Editing a nanobody against a GIY-YIG domain-containing protein

The target is a GIY-YIG domain-containing protein from the Bacteroidota/Chlorobiota group: MNTKKENRNAYGLMKFRKGVFQLRNKKSGKLYLQMSEDLEQAFNSDKFKLRTGLHPNKELQNDWAKSGSDNFEFSILDELKAEESSSGIKIKSELKEFLELHRNELIKKVFTLY

The starting nanobody, numbered sequentially along its chain, is: EVQLLESGGGLVQAGDSLRLSCAASGRTSSIYAMGWFRQAPGKEREFVAAIIWLSGNTYYADSVKGRFTISRDNAKNTVYLQMNSLKPEDTAIYYCAASDRPDTDYVYDEDFYAYWGQGTQVTVSS

Folding the sequences together gives this model.
């Protein structure tokens, strides 16, 4: 019994692409960066928050409301290639570091971030 | 104003290995990704491999997967393409390309790459 449940959980977790996604304001070029353990669902989750006025980044929320969704582009900035044996806590820690690495690099390249 | 210079091309026999190099100069701090494309006579230029500069993540065309390896040397601003088990079908001009866009969704797309080298010929005889 535990083997079947453990296999399903491990199998499901190993299928998800993890990393950093971005939302780009097409007019200003300003970028919102965030980590996700499931990049394929990340845009839908953030789009829902923006559509309902509940996004935690107030500046992004304001720009979305003024410009509309057509002014924004979602894309994957980079993927975190975690080992299959990595724990969820280790993966979240690695994602936080991965996010900060990319934020710092984009700031060096003179991008403006939300 | 990134300049790319390929080297290492030549004539080899099927089954041989060859290593291409691409040295970047100029505003190399703007580079986000580098890759290789190839163009055989009478064919469209096609994607071969790419590497994300910051993470080291690599991407390959199916036709070369398992035979070619892209790698980088950050200190030298250089990428390499190690080509093993070469086939006559690998005969082409190989172009190095670089992108300054922070985006991995488009690494297979020629339009993603803003800077291009002049190319180096690889010829694989049977």
């Amino acid at each position: 019994m535990n083997t079947k449940k453990e296999n399903r959980n491990a199998y499901g977790l190993m299928k998800f692409r993890k990393g950093v996604f971005q939302l780009r304001n097409k007019k200003s070029g300003k970028l919102y960066l965030q980590m996700s353990e499931d990049l394929e669902q990340a845009f839908n989750s953030d789009k829902f928050k923006l559509r309902t006025g509940l996004h935690p980044n107030k500046e992004l929320q304001n720009d979305w409301a003024k410009s509309g969704s057509d002014n924004f582009e979602f894309s994957i900035l980079d993927e975190l290639k975690a080992e299959e044996s990595s724990s969820g806590i280790k993966i979240k820690s690695e994602l936080k570091e991965f996010l900060e690495l990319h934020r710092n690099e984009l700031i060096k390249k003179v991008f403006t971030l939300y | 104003e990134v300049q790319l210079l390929e080297s290492g091309g030549g004539l080899v026999q099927a089954g041989d290995s060859l290593r291409l190099s691409c040295a970047a100069s100029g505003r190399t701090s703007s580079i986000y990704a580098m890759g290789w494309f190839r163009q055989a006579p009478g064919k469209e230029r096609e994607f071969v491999a790419a590497i994300i500069w910051l993470s080291g993540n690599t991407y390959y065309a199916d036709s070369v997967k398992g035979r070619f390896t892209i790698s980088r040397d950050n200190a030298k601003n250089t990428v390499y393409l190690q080509m093993n088990s070469l086939k006559p079908e690998d005969t082409a001009i190989y172009y190095c390309a670089a992108s300054d866009r922070p985006d991995t969704d488009y690494v297979y797309d020629e339009d993603f790459y803003a800077y291009w080298g002049q190319g180096t010929q690889v010829t694989v005889s049977s």

Every structure here is predicted, and every binding outcome is computed from those structures rather than measured.

1. The binder's Tyr32, in CDR1, lies against the target's Leu77 and His102, hydrogen-bonding to the former's backbone and to the latter. Does Y32V leave binding intact? No, it impairs predicted binding. The mutant cannot be placed reliably, but valine is probably too short to replace the ring.

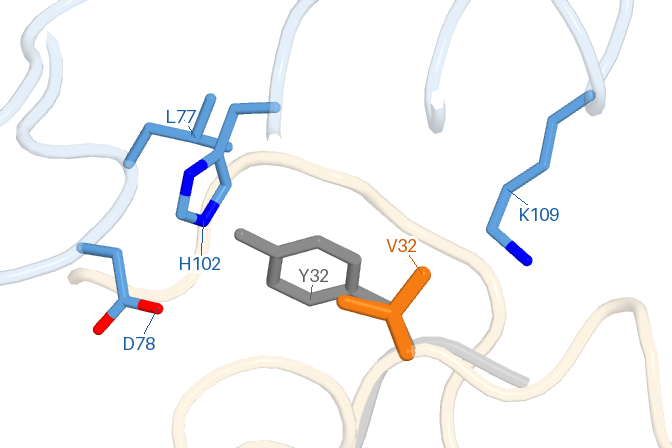
Y32V near target Leu77, Asp78, His102 and Lys109, with the old side chain gray, the new one orange and target residues blue. Dashes in these pictures mark polar contacts in a single prediction; the text goes by what most predictions agree on, which may be fewer bonds.

2. In CDR3, Pro102 touches the target's Leu106 and Phe111, and its backbone hydrogen-bonds to Gln22. Does P102N leave binding unchanged? Yes, predicted binding is about the same. Asparagine bonds to Gln22 and meets Leu77, perhaps offsetting proline's lost packing and the hydrogen bonds that binder Asp103 and Asp105 give up. The starting design remains the incumbent.

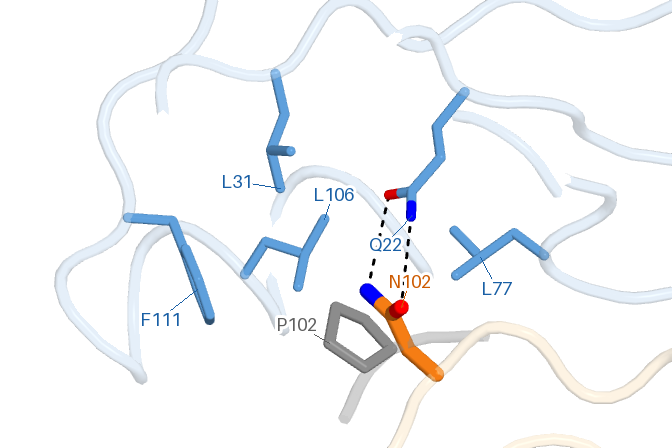
P102N with target Gln22, Leu31, Leu77, Leu106 and Phe111.

3. Ile52, in CDR2, only grazes the target's Asp78. Is I52V a neutral change for binding? Yes, it is predicted to be neutral and is not kept. Valine grazes Asp78 too, so the missing carbon apparently contributes little.

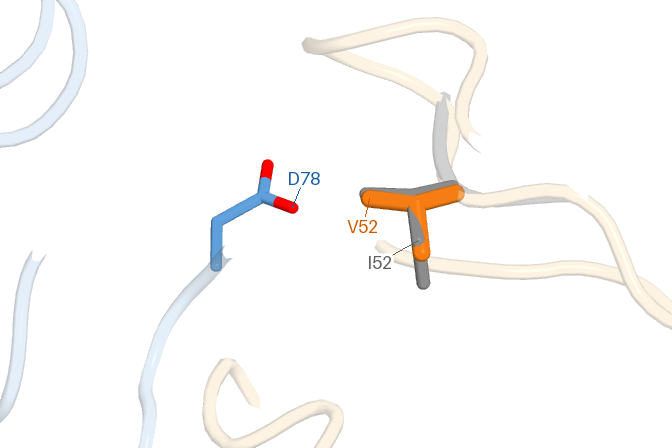
I52V beside target Asp78.

4. CDR2's Leu54 rests on the target's helical Leu101, His102 and Glu105, while binder Pro102 meets Gln22, Leu106 and Phe111. Would the L54I, P102H mutant be preferred over the incumbent? Yes, it is predicted to bind better and becomes the incumbent. Ile54 keeps leucine's partners. The new histidine hydrogen-bonds to Gln22, nestles among Gln22, Leu77, Leu106 and Phe111, and bonds to Ser75 through its backbone. That fuller fit may outweigh hydrogen bonds lost by binder Asp103 and Asp105, though neither edit can be credited alone.

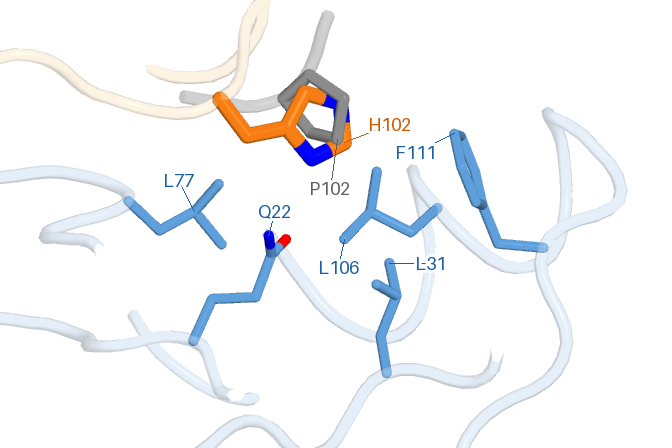
P102H with target Gln22, Leu31, Leu77, Leu106 and Phe111.

5. The backbone of CDR1's Ser29 hydrogen-bonds to the target's Lys109. What would you expect S29T to do to binding strength? Probably nothing, by the prediction, and serine stays. Threonine makes the same bond, which needs no particular side chain.

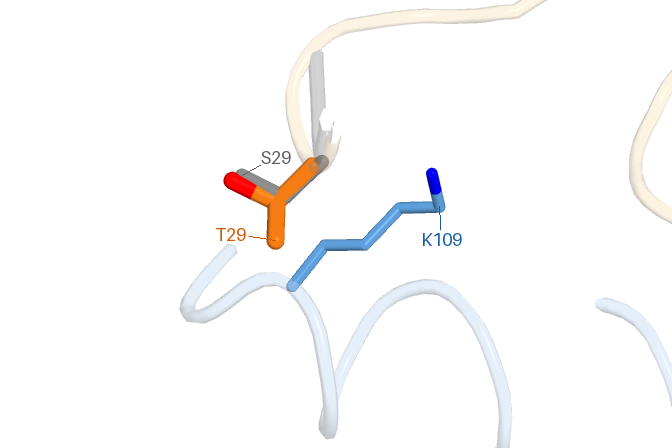
S29T beside target Lys109.

6. CDR3's Asp103 leans on the target's Ser75. Does D103Q leave binding intact? No, modelled binding suffers. Glutamine still touches Ser75, but binder Ser29 loses Lys109 and Ile54 loses the target's His102. Despite some contacts gained elsewhere, the longer, uncharged side chain may unsettle the nanobody's seating.

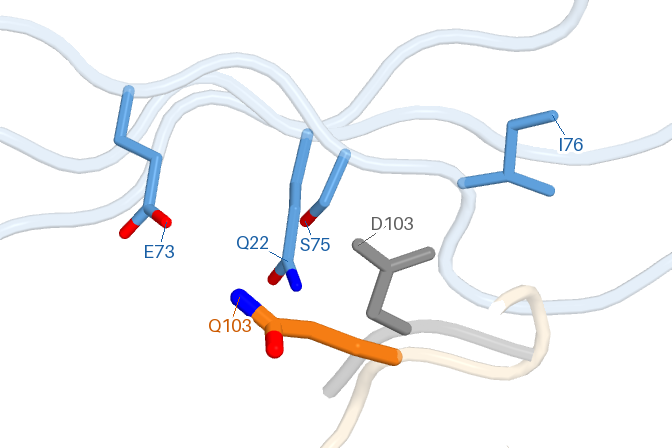
D103Q with target Gln22, Glu73, Ser75 and Ile76.

7. The binder's His102 hydrogen-bonds to the target's Gln22 and sits against Leu77, Leu106 and Phe111. Does H102F leave binding unchanged? No, predicted binding goes down. Phenylalanine preserves the packing and the backbone bond to Ser75, but loses the bond to Gln22. This suggests that a ring here benefits from a polar atom.

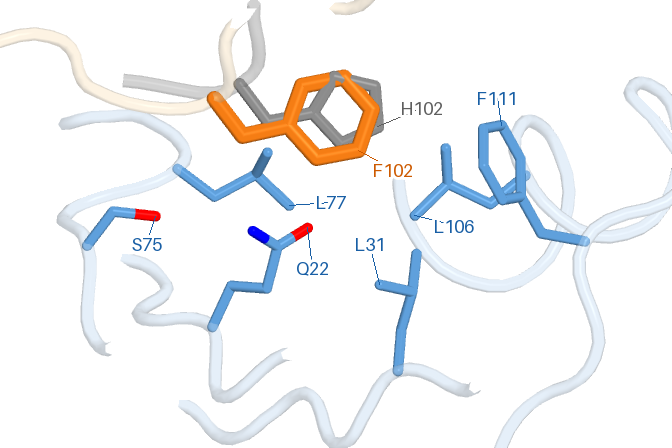
H102F with target Gln22, Leu31, Ser75, Leu77, Leu106 and Phe111.

8. Ser55, in CDR2, hydrogen-bonds to the target's Asp78 and touches Phe98. Is S55G neutral for binding? No, it is predicted to be highly detrimental. Glycine bonds to Asp78 through its backbone but leaves Phe98, and binder Asn57 loses its own bond to Asp78. Serine's hydroxyl likely helps organize the loop around this carboxylate.

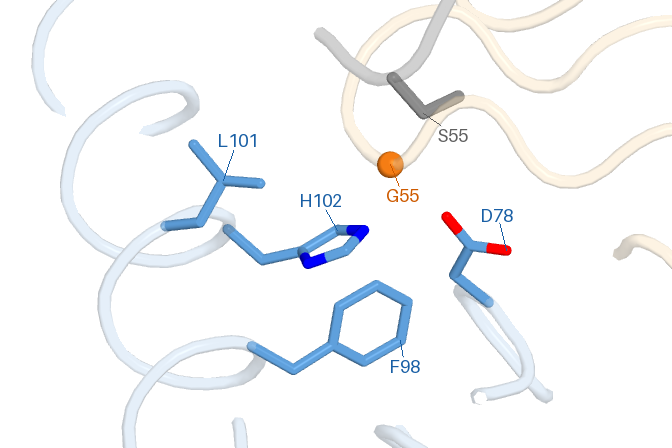
S55G with target Asp78, Phe98, Leu101 and His102.

9. Binder Ile54 lies on the target's Leu101, His102 and Glu105, and CDR3's Asp105 forms a salt bridge with Arg17. Would the I54V, D105Y mutant be preferred over the incumbent? No, the incumbent is predicted to bind far better. Valine keeps the same helix partners, while tyrosine only brushes Arg17. The broken salt bridge is a plausible cause, but the smaller valine may contribute.

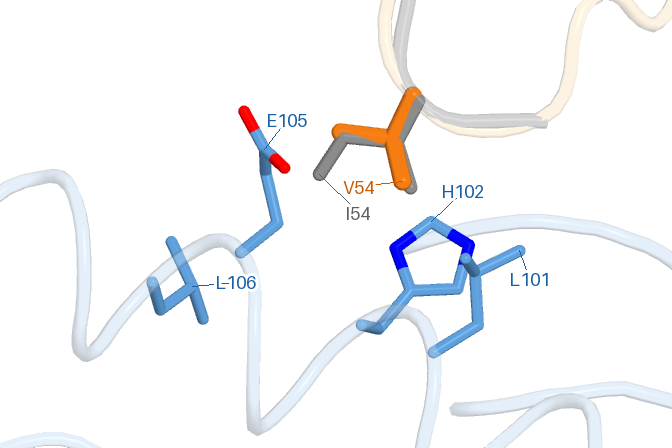
I54V with target Leu101, His102, Glu105 and Leu106.

10. In the incumbent, Tyr32 covers the target's Leu77 and hydrogen-bonds to its backbone. What should Y32N do to binding strength? Weaken it greatly, according to the prediction. Asparagine leaves Leu77 and merely skims Lys109, and the binder's His102 loses Gln22. Alongside the valine result, this suggests that small residues, polar or not, cannot fill the space.

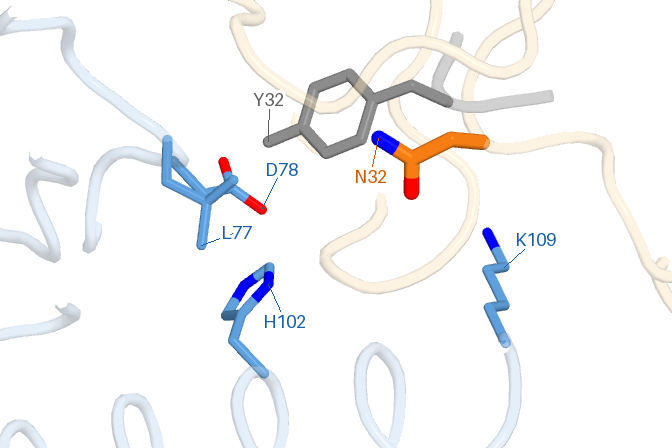
Y32N with target Leu77, Asp78, His102 and Lys109.

11. Binder Asp105 pairs with the target's Arg17. Does D105E leave binding intact? No, it severely impairs computed binding. Glutamate abandons Arg17 for Ser75 and Ile76, bonding to the latter's backbone, and binder Tyr32 comes off Leu77. The charge is the same, so side-chain length probably matters too.

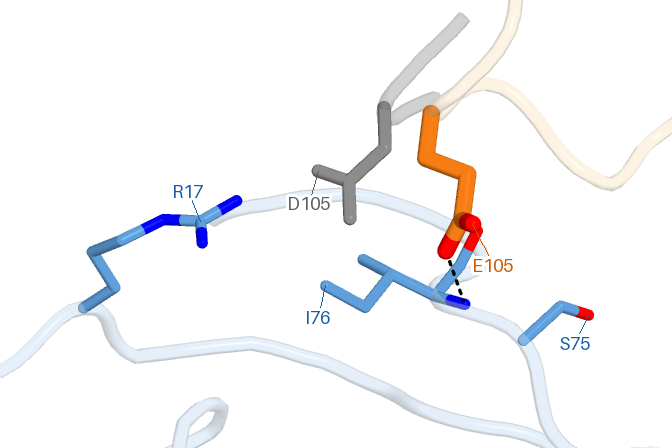
D105E with target Arg17, Ser75 and Ile76.

12. Ile31, in CDR1, has only marginal contact with the target's Lys109. Does I31F leave binding unchanged? No, predicted binding goes up, and this mutant becomes the incumbent. Phenylalanine is just as peripheral. The backbone bond to Lys109 passes from binder Ser29 to Ser30, and Thr104 trades a hydrogen bond to the target's Ile76 for packing. These shifts do not clearly explain the gain.

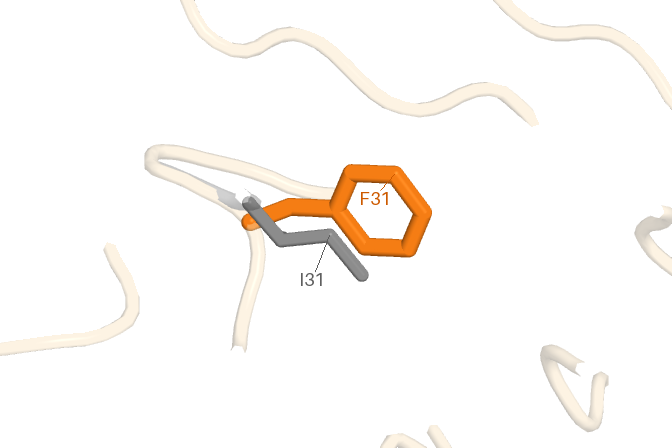
I31F, with no target residue close enough to draw.

13. Binder Ser55 bonds to the target's Asp78 beside Phe98. Is S55L a neutral change? No, the modelled loss of binding is large. No dependable bound structure emerges, so the new contacts are unknown. Leucine lacks a hydroxyl, as glycine does, and may also crowd the site.

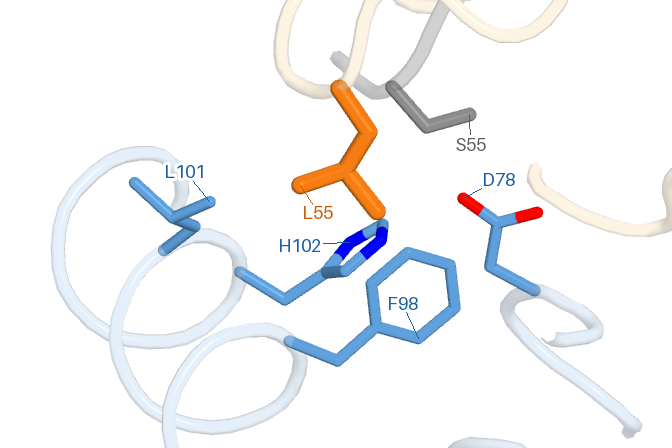
S55L with target Asp78, Phe98, Leu101 and His102.

14. Binder Tyr32 packs against and bonds to the target's Leu77, whereas Tyr108 in CDR3 has no consistent partner. Would the Y32W, Y108H mutant be preferred over the incumbent? No, neither is predicted to bind better, and both tyrosines stay. Tryptophan covers the target's Leu77 and His102 without the hydrogen bond, and His108 finds no steady contact. Aromatic bulk seems to be the main need at position 32, although the paired edits could mask each other.

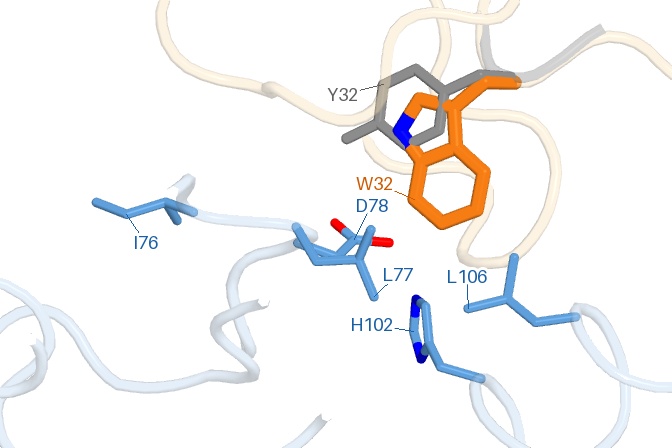
Y32W with target Ile76, Leu77, Asp78, His102 and Leu106.

15. CDR3's Thr104 rests on the target's strand residue Ile76, and their backbones are hydrogen-bonded. What would you expect of T104V? It strengthens predicted binding, giving a new incumbent. Valine keeps both interactions. Replacing a hydroxyl with a methyl preserves the branched shape that suits strand pairing, and plausibly gives Ile76 a better hydrophobic neighbor.

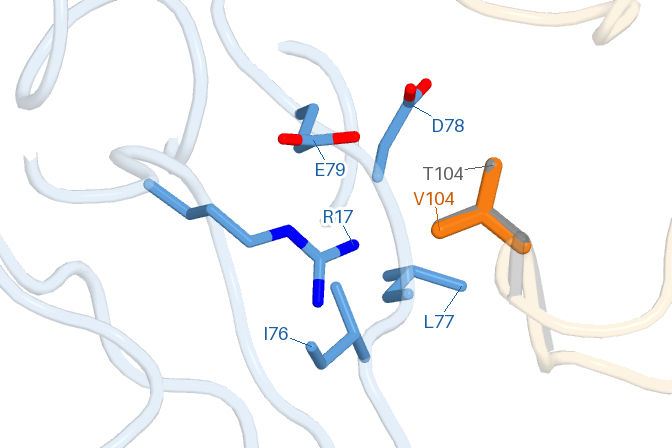
T104V with target Arg17, Ile76, Leu77, Asp78 and Glu79.

16. Binder Asp105 still forms its salt bridge with the target's Arg17. Does D105Y alone leave binding intact? No, predicted binding is weaker. Tyrosine settles against the target's Arg8, Leu13, Phe16 and Ile76, but this packing apparently cannot repay the lost charge pair.

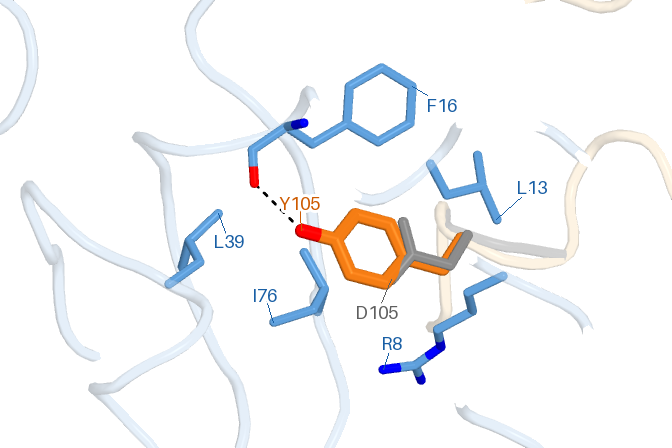
D105Y, with the old binder laid onto the new pose, near target Arg8, Leu13, Phe16, Leu39 and Ile76.

17. The binder's His102 bonds to the target's Gln22 and Ser75 amid Leu77, Leu106 and Phe111, and Asp103 touches Ser75. Do H102L and D103Q together leave binding unchanged? No, computed binding drops sharply. Leucine keeps the hydrophobic contacts but holds Gln22 only through its backbone and loses the Ser75 bond, while Gln103 still touches Ser75. D103Q was already unfavorable alone, so both edits may share the cost.

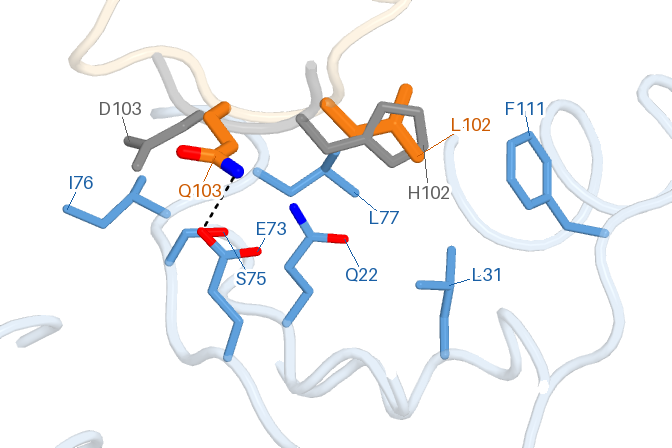
H102L and D103Q with target Gln22, Leu31, Glu73, Ser75, Ile76, Leu77 and Phe111.

18. Tyr59, in CDR2, lies against the target's Lys81. Is Y59R neutral for binding? No, it is predicted to be detrimental. Arginine gains a salt bridge to the target's Glu79 but approaches the like-charged Arg17, and neither it nor binder Asn57 now packs against Lys81. Repulsion and lost packing probably outweigh the new pair.

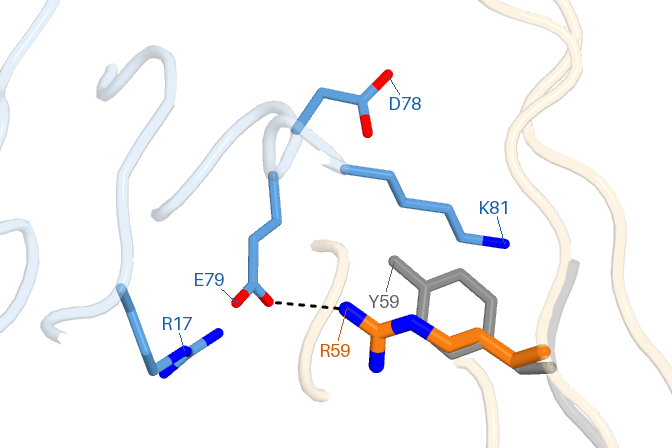
Y59R with target Arg17, Asp78, Glu79 and Lys81.

The best design carries I31F, L54I, P102H and T104V. Its interface is modelled with confidence, and it is predicted to bind far better than the start: EVQLLESGGGLVQAGDSLRLSCAASGRTSSFYAMGWFRQAPGKEREFVAAIIWISGNTYYADSVKGRFTISRDNAKNTVYLQMNSLKPEDTAIYYCAASDRHDVDYVYDEDFYAYWGQGTQVTVSS

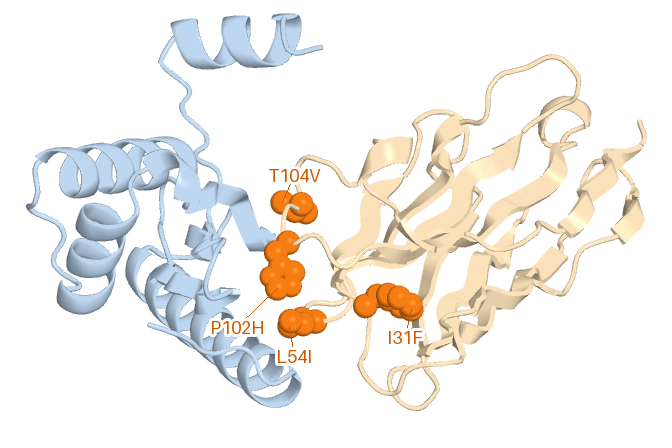
The final complex, with the target pale blue, the binder pale orange and side chains that differ from the start as orange spheres.

The predictions favor a binder that grips both the target's Ser75 to Glu79 strand and the neighboring helix. In CDR3, they favor histidine at 102, combining hydrophobic packing with a bond to Gln22, then aspartate at 103, valine at 104 against Ile76, and a short, acidic aspartate at 105 for Arg17. In CDR2, they favor isoleucine at 54 on the helix, serine at 55 bonding to Asp78 alongside Asn57, and tyrosine at 59 against Lys81. In CDR1, they favor a large aromatic at 32 over Leu77 and, for unclear reasons, phenylalanine at 31, while conservative edits at binder positions 29 and 52 matter little. They count against shrinking position 32, removing the hydroxyl at 55, making 102 a purely hydrophobic ring, lengthening the side chains at 103 or 105, and placing positive charge at 59 near the target's Arg17.